Scientist: How does an antibody grip a site made largely of loops, where acidic and basic side chains crowd around a few greasy patches? The target is a host attachment protein from a Hyphomicrobiaceae bacterium.

Target sequence: MKLGANMWIAVLDGAKGLVLVNEGTALEPRLVVRQSFSQDNPPTREQGSDRPGRMNDAVGRHKSSMEAPDLHQRAEDEFVSGIVGELEGAAAKGAFDKIVLVAPPVALGTIRKEIGRALQDKIVKEIAADYVKLPVSEIGKAVERALEG

Starting antibody Fv: VH: EVQLQESGPSLVKPSQTLSLTCSVTGDTDTVYHWSWIRKFPGNKLEYMGYIAMSGTIKYHPSLKSRISITRDTSKNQYYLQLNSVTTEDTATYYCARMFKHYWGQGTSVTVSS VL: DIVLTQSPATLSVTPGDSVSLSCRASQSVDDDLHWYQQKSHESPRLLIKYAADLVSGIPSRFSGSGSGTDFTLSINSVETEDFGMYFCQQNFPLSWTFGGGTKLEIK

Co-folded model of the target and the binder:
């Protein structure tokens, strides 16, 4: 399969995302950023309480880096779920016919839990990687290799 | 709901420039290729070219020296110019949004002296 | 350029018949082959995308098959509203082209 005209590529991790569209052809691709996403999500340690005496209960020992649900991971999951919701809406409206997802394994797990039928039917490849910080040209090359492969 | 409507002259003399306008109403929310296609007498279709949301343009190679596709996003209008027309350019001209399956109703253009 | 050759040029049938329309590409277009219908006094509409994917709202009597160079549009039990022109179209790799069309007409 080739990186065809109007194929979408969603590249994301828990903090940043890009949606790319091929506005060219399969032989002469032209990837353009359609949308970008970002959030400020400091590590959970920086968000934690400084009340050790309140943490007297031994039940929490195996949760040593957390005082409540992991706020950092919850923020990442909500960020990913928000992007999936936008992709699902675009898929249902017929904005694209084929999409490639590029995300780390944890984010792909979140995507699979949230995905609806409209988006699922249009995914042609999933790449378990964090490519958000790569130049667009390198993302394009990696996707082309994966589609051929 | 998206509506596409072509407008322009129905008669153009040979060697002149054909200029057509596509007016689009309704759709504001997705990336699309806005295309010009023509249907010749005898029912042959020819894809002329497109303009994408970012301004990326691609022309059919056989028309590259004569064609110009432009837009005015504030008016939601897309334009076709075809220079140095001959009688072989007589056709029905359509604008289309290919990936949402919307075509205009078409406008007939005759090139004749 | 990729040439799409449609056959037959004209197909005369009785309503209720099942038919197949052929499109052959001069070189492989993978699955990037699409089918349009144009009825009299109407604009073309997309029926099938990517060789076999039926467009939402198109009757299930239409189906597509093929890959590479040989493609078929099938109409199971033709209805009177199906008469008109049928075109195949490809987007691969550098330019978009249409086939010459097949006219489906009443016998």
């Amino acid at each position: 399969m080739k990186l065809g005209a109007n194929m979408w590529i969603a590249v994301l991790d828990g903090a940043k995302g890009l949606v790319l569209v091929n506005e060219g052809t399969a032989l002469e691709p032209r990837l353009v950023v359609r949308q970008s996403f970002s959030q400020d999500n400091p590590p959970t340690r920086e968000q934690g309480s400084d009340r050790p005496g309140r943490m007297n209960d031994a039940v929490g020992r195996h949760k040593s880096s957390m005082e409540a649900p992991d706020l950092h991971q919850r923020a990442e999951d909500e960020f990913v779920s928000g992007i999936v919701g936008e992709l699902e809406g675009a898929a249902a409206k017929g904005a694209f016919d084929k999409i490639v997802l590029v995300a780390p394994p944890v984010a792909l797990g979140t995507i699979r839990k949230e995905i609806g039928r409209a988006l699922q039917d249009k995914i042609v490849k999933e790449i378990a990687a964090d490519y958000v910080k790569l130049p667009v040209s390198e993302i394009g090359k990696a996707v082309e290799r994966a589609l051929e492969g | 709901e998206v509506q596409l409507q072509e407008s322009g002259p129905s008669l153009v003399k040979p060697s002149q420039t054909l200029s057509l306008t596509c007016s689009v109403t309704g759709d504001t929310d997705t990336v699309y290729h806005w295309s010009w296609i023509r249907k010749f007498p005898g029912n042959k279709l020819e894809y002329m070219g497109y303009i994408a949301m970012s301004g990326t343009i691609k022309y059919h190679p056989s028309l590259k020296s004569r064609i110009s596709i432009t837009r005015d996003t504030s008016k939601n209008q897309y334009y076709l110019q075809l220079n140095s027309v001959t009688t072989e350019d007589t056709a029905t001209y359509y604008c289309a949004r290919m990936f949402k399956h919307y075509w205009g109703q078409g406008t007939s253009v005759t090139v004749s002296s | 350029d990729i040439v799409l050759t449609q056959s037959p040029a004209t197909l005369s049938v009785t309503p209720g018949d099942s038919v197949s329309l052929s499109c052959r590409a001069s070189q492989s277009v993978d699955d990037d082959l699409h089918w349009y219908q144009q009825k009299s006094h109407e604009s073309p509409r997309l029926l099938i995308k990517y060789a076999a994917d039926l467009v939402s709202g198109i009757p299930s009597r239409f189906s597509g098959s093929g890959s590479g160079t040989d493609f078929t549009l099938s109409i199971n039990s033709v209805e009177t509203e199906d008469f008109g022109m049928y075109f195949c179209q490809q987007n691969f790799p550098l330019s978009w082209t249409f086939g010459g069309g097949t006219k489906l007409e009443i016998k």

Colleague: It has to satisfy polar groups as it takes away their water. The structures and binding effects here, however plausible, are only predictions. Numbering runs sequentially along each chain; residues marked VH or VL are the antibody's, and the rest are the target's.

Scientist: For the opening round, what would you anticipate from VL Y50S+W96S?

Colleague: A steep decline in predicted binding, so we keep the starting design. VL Tyr50 in CDR-L2 rests against Asp97 and Lys98, and VL Trp96 in CDR-L3 covers Ala5. With serines there, no reliable complex emerges. Losing so much aromatic surface probably hurts, though neither swap can be singled out.

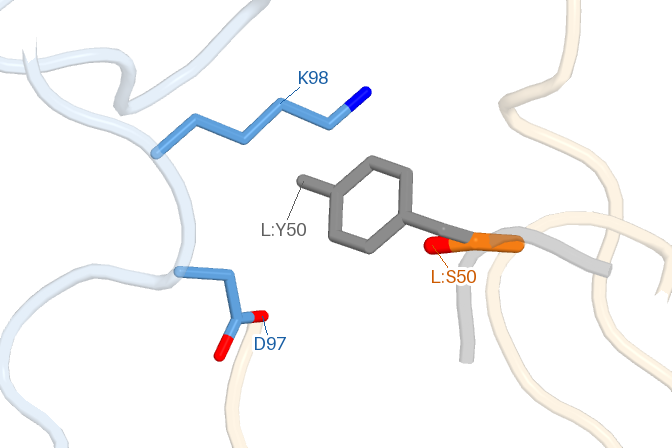
VL Y50S near the target's Asp97 and Lys98, with the old side chain gray, the new one orange and target residues blue. In every panel, a dashed line is a polar contact in that particular model; some don't hold up in repeat predictions, and the text doesn't count them.

Scientist: Does VH F99H with VL K49N leave binding intact?

Colleague: Yes, essentially untouched in the prediction, and we adopt neither. VH Phe99 in CDR-H3 lies against Asn6, whereas histidine only grazes Asp97. In the framework, VL Lys49 trades its salt bridge with Asp97 for an asparagine hydrogen bond, which may be an adequate substitute.

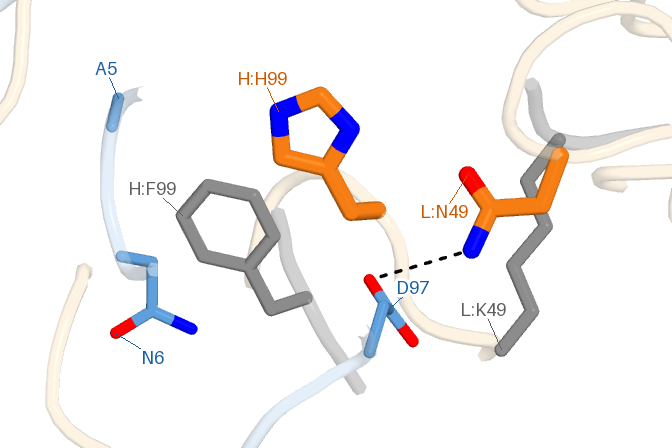
VH F99H and VL K49N with the target's Ala5, Asn6 and Asp97.

Scientist: Is VH M53P with VL F92Y a stronger binder than the starting design?

Colleague: Yes, it is predicted to be stronger, and becomes the working design. In CDR-H2, VH Met53 hardly reaches Glu23, while proline settles against Arg34 and may stiffen the loop. In CDR-L3, VL Tyr92 keeps phenylalanine's contacts with Lys2 and Ala26. The pair gains despite losing VH Lys100's hydrogen bond to the Lys93 backbone, but the credit can't be divided.

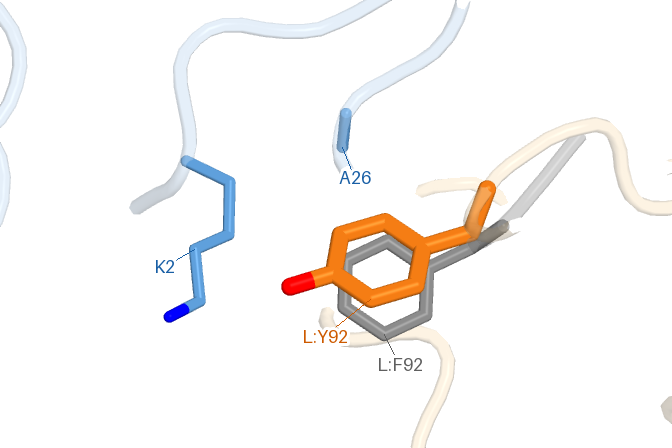
VL F92Y beside the target's Lys2 and Ala26.

Scientist: What would you expect from VH S54N with VL L94G?

Colleague: A large predicted decline, so both are dropped. VH Ser54 in CDR-H2 hydrogen-bonds to Glu23 through both backbone and side chain, and VL Leu94 in CDR-L3 leans on Leu27 and Glu28. The variant finds no convincing fit. Asparagine may be too long for that arrangement, and glycine removes a nonpolar contact.

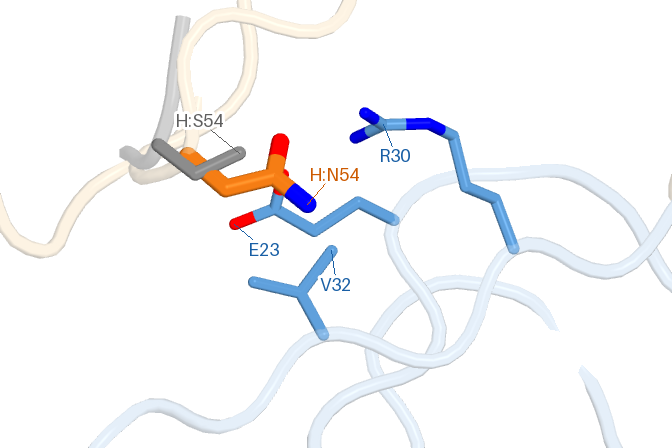
VH S54N overlaid on the earlier design's pose, near the target's Glu23, Arg30 and Val32.

Scientist: Does binding survive VH A52V with VL Y92R?

Colleague: No, the model has it badly impaired, and the working design stays. VH Ala52 in CDR-H2 touches Glu23, and VL Tyr92 lies on Lys2 and Ala26; afterwards the placement is too uncertain to read. Arginine puts positive charge near Lys2, while valine adds bulk. This round alone can't separate them.

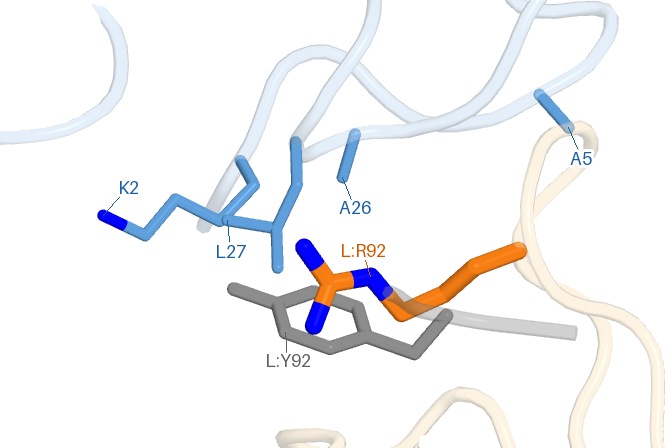
VL Y92R overlaid on the earlier design's pose, near the target's Lys2, Ala5, Ala26 and Leu27.

Scientist: Does VL Y50F bind more strongly than the working design?

Colleague: No, they are predicted to be equivalent, so tyrosine stays. In the working design, VL Tyr50 also hydrogen-bonds to Asp97. Phenylalanine loses that bond but still covers Asp97 and Lys98, suggesting that the ring matters more than the hydroxyl.

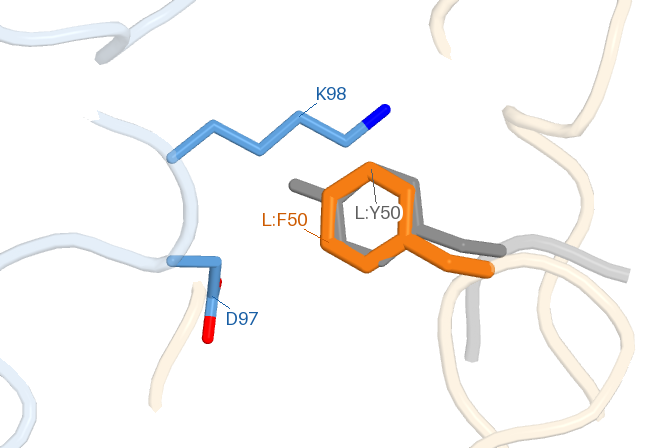
VL Y50F against the target's Asp97 and Lys98.

Scientist: What do you anticipate for VH S54R with VL Y92L?

Colleague: A sharp fall in modelled binding, and neither is kept. VH Ser54's bonds to Glu23 and VL Tyr92's contacts with Lys2 and Ala26 give way to no dependable pose. Arginine might seem to suit a glutamate, but it is large, and Arg30 is nearby. Leucine, meanwhile, lacks a flat ring. Either could be responsible.

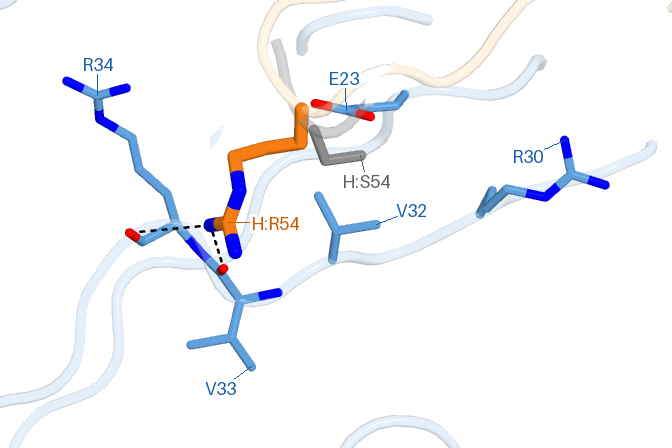
VH S54R among the target's Glu23, Arg30, Val32 and Arg34.

Scientist: And does VH Y50D leave binding intact?

Colleague: No, it severely impairs predicted binding, so we discard it. VH Tyr50 in CDR-H2 hydrogen-bonds to the Glu23 backbone; with aspartate, no credible complex forms. The short acid probably can't fill the ring's space, and it brings negative charge toward a glutamate.

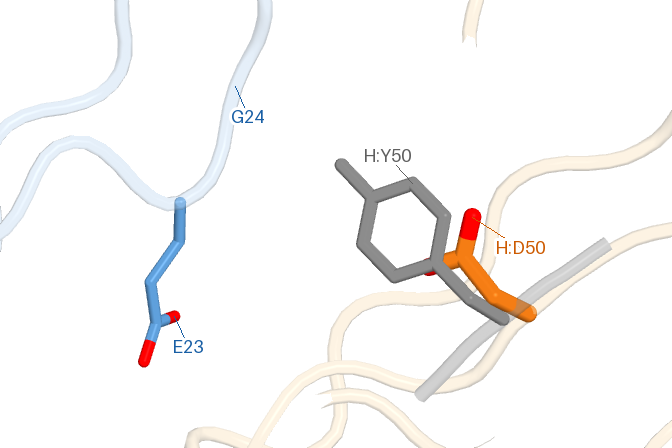
VH Y50D near the target's Glu23 and Gly24.

Scientist: Is VH P53N with VL Y50D a stronger binder?

Colleague: No, it is computed to be far weaker, and the working design stands. VH Pro53 sits against Arg34 and VL Tyr50 against Asp97 and Lys98, but the variant has no trustworthy pose. Aspartate replaces a ring with a charge likely to repel Asp97, although losing proline could also contribute.

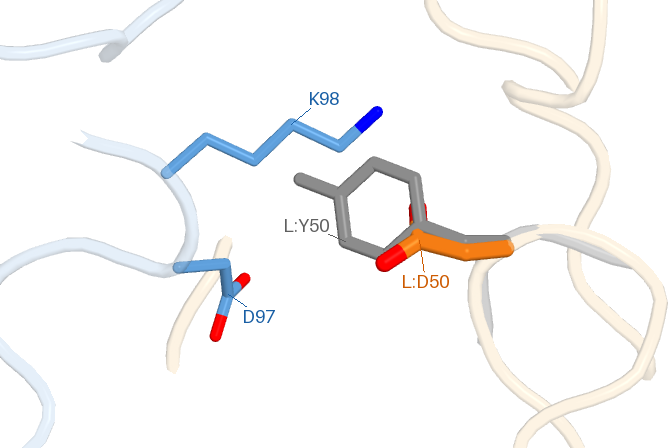
VL Y50D overlaid on the earlier design's pose, beside the target's Asp97 and Lys98.

Scientist: If you tried VH H33W, what would you anticipate?

Colleague: A large predicted improvement, giving a new working design. VH His33 in CDR-H1 rests only on Asn6. Tryptophan spreads over Ala5, Asn6, Asn22 and Glu23, and hydrogen-bonds to Asn6. This swap stands alone, so it earns the credit, probably because indole offers a broad face while still satisfying a polar partner.

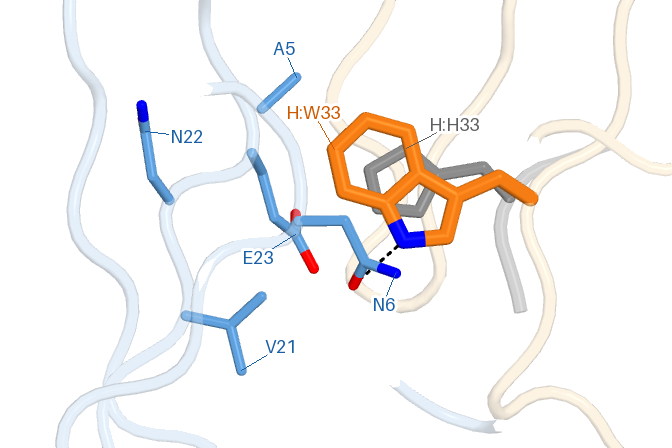
VH H33W with the target's Ala5, Asn6, Asn22 and Glu23.

Scientist: Does binding hold up under VH V31G with VL P93A?

Colleague: Yes, and the prediction improves, so both carry forward. In CDR-H1, VH Val31 gives up its contact with Arg34. In CDR-L3, VL Pro93 has a backbone hydrogen bond to Thr25 and rests on Leu27, whereas alanine just brushes both.

Scientist: How can less contact help?

Colleague: Perhaps the loops resettle. VL Tyr92 gains a backbone-to-backbone hydrogen bond with Ala26, and VH Lys100 regains its bond to the Lys93 backbone. Yet VH Lys58 loses its salt bridge with Glu28 and VL Leu94 leaves Leu27, so the contacts don't fully explain it.

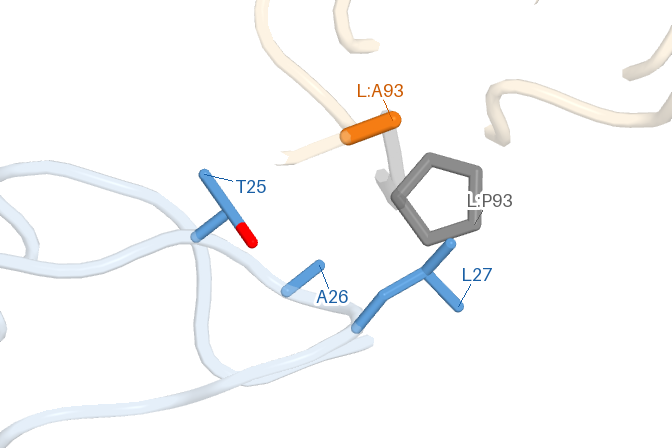
VL P93A beside the target's Thr25, Ala26 and Leu27.

Scientist: Is the VL A93Q variant stronger than the working design?

Colleague: No, it is predicted to be weaker, so alanine remains. Glutamine presses on Leu27, which alanine only skims. Elsewhere, VH Trp33 loses Asn22, VH Tyr50 loses its bond to the Glu23 backbone, and VH Thr56 stops resting on Glu23. The longer side chain may nudge the whole antibody aside.

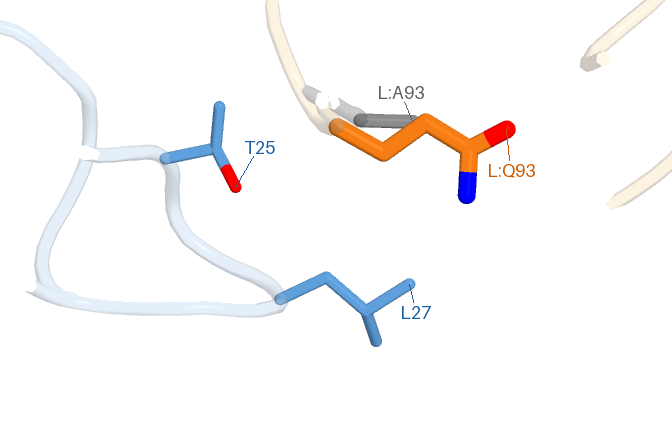
VL A93Q near the target's Thr25 and Leu27.

Scientist: What would you expect from VH A52V with VL A93S?

Colleague: A predicted improvement, and both join the working design. Valine keeps alanine's contact with Glu23, and serine stays light against Thr25 and Leu27. New contacts join VH Tyr32 to Ala95, VH Pro53 to Glu23 and VL Asp30 to Lys2, perhaps reflecting a snugger fit. VH Thr56 loses its hydrogen bond to Glu23.

Scientist: Does that change how you read the earlier rounds?

Colleague: Valine's success in this pair casts suspicion on VL Arg92 in its earlier pairing, though the background differs. Also, VH Trp33 and VH Tyr50 lose the same contacts as with glutamine, so those losses alone can't explain that decline.

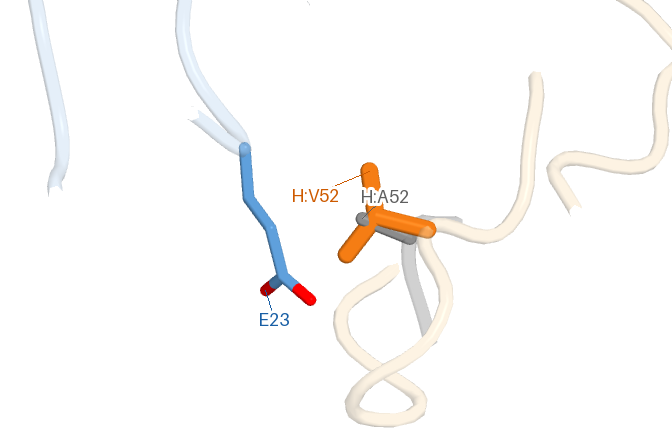
VH A52V against the target's Glu23.

Scientist: Does VH T30D+G31I leave binding intact?

Colleague: Yes, predicted binding is essentially unchanged, and we keep neither. In CDR-H1, VH Thr30 has no lasting contact, and aspartate merely grazes Arg34. Isoleucine lies on Arg34 and Ala95, where VH Gly31 scarcely meets Arg34. Extra contact at this edge apparently buys little.

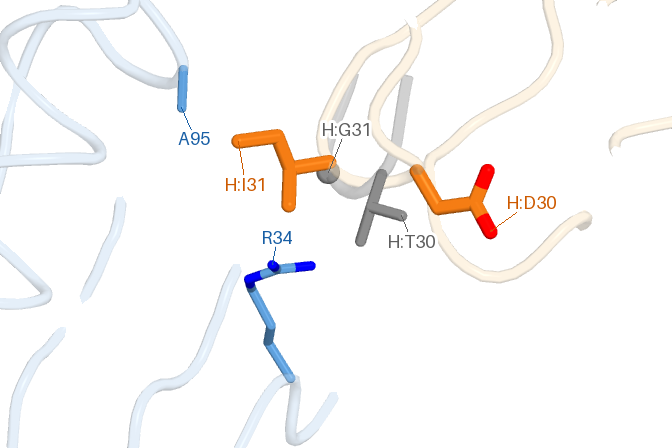
VH T30D+G31I near the target's Arg34 and Ala95.

Scientist: Which design comes out best overall?

Colleague: The one carrying VH V31G+H33W+A52V+M53P and VL F92Y+P93S. It is predicted to bind far better than the start, with a confidently modelled interface.

Final sequence: VH: EVQLQESGPSLVKPSQTLSLTCSVTGDTDTGYWWSWIRKFPGNKLEYMGYIVPSGTIKYHPSLKSRISITRDTSKNQYYLQLNSVTTEDTATYYCARMFKHYWGQGTSVTVSS VL: DIVLTQSPATLSVTPGDSVSLSCRASQSVDDDLHWYQQKSHESPRLLIKYAADLVSGIPSRFSGSGSGTDFTLSINSVETEDFGMYFCQQNYSLSWTFGGGTKLEIK

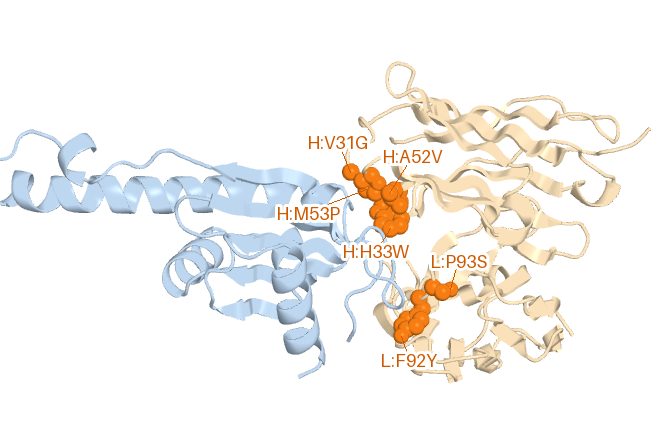
The final complex, with the target pale blue, the binder pale orange and side chains that differ from the start as orange spheres.

Scientist: So what does this target want from a binder?

Colleague: The predictions favor broad rings with well-placed polar groups. The clearest case is VH Trp33 over Asn6 and Glu23. They also favor a ring at VL 50 against Asp97 and Lys98 and, less certainly, VL Tyr92 along Thr25 to Leu27. Around Glu23, the best design has compact side chains: VH Val52, VH Pro53 and the hydrogen-bonding VH Ser54. VL Leu94 lies along Gly24, Thr25 and Glu28, while salt bridges pair VL Asp31 with Lys98 and VL Lys49 with Asp97, though the latter seems replaceable.

Keep VL 93 small, and avoid aspartate at VH 50. Paired swaps also warn, less conclusively, against an acid at VL 50, arginine at VL 92, larger residues at VH 54, and trimming VL Leu94 or VL Trp96.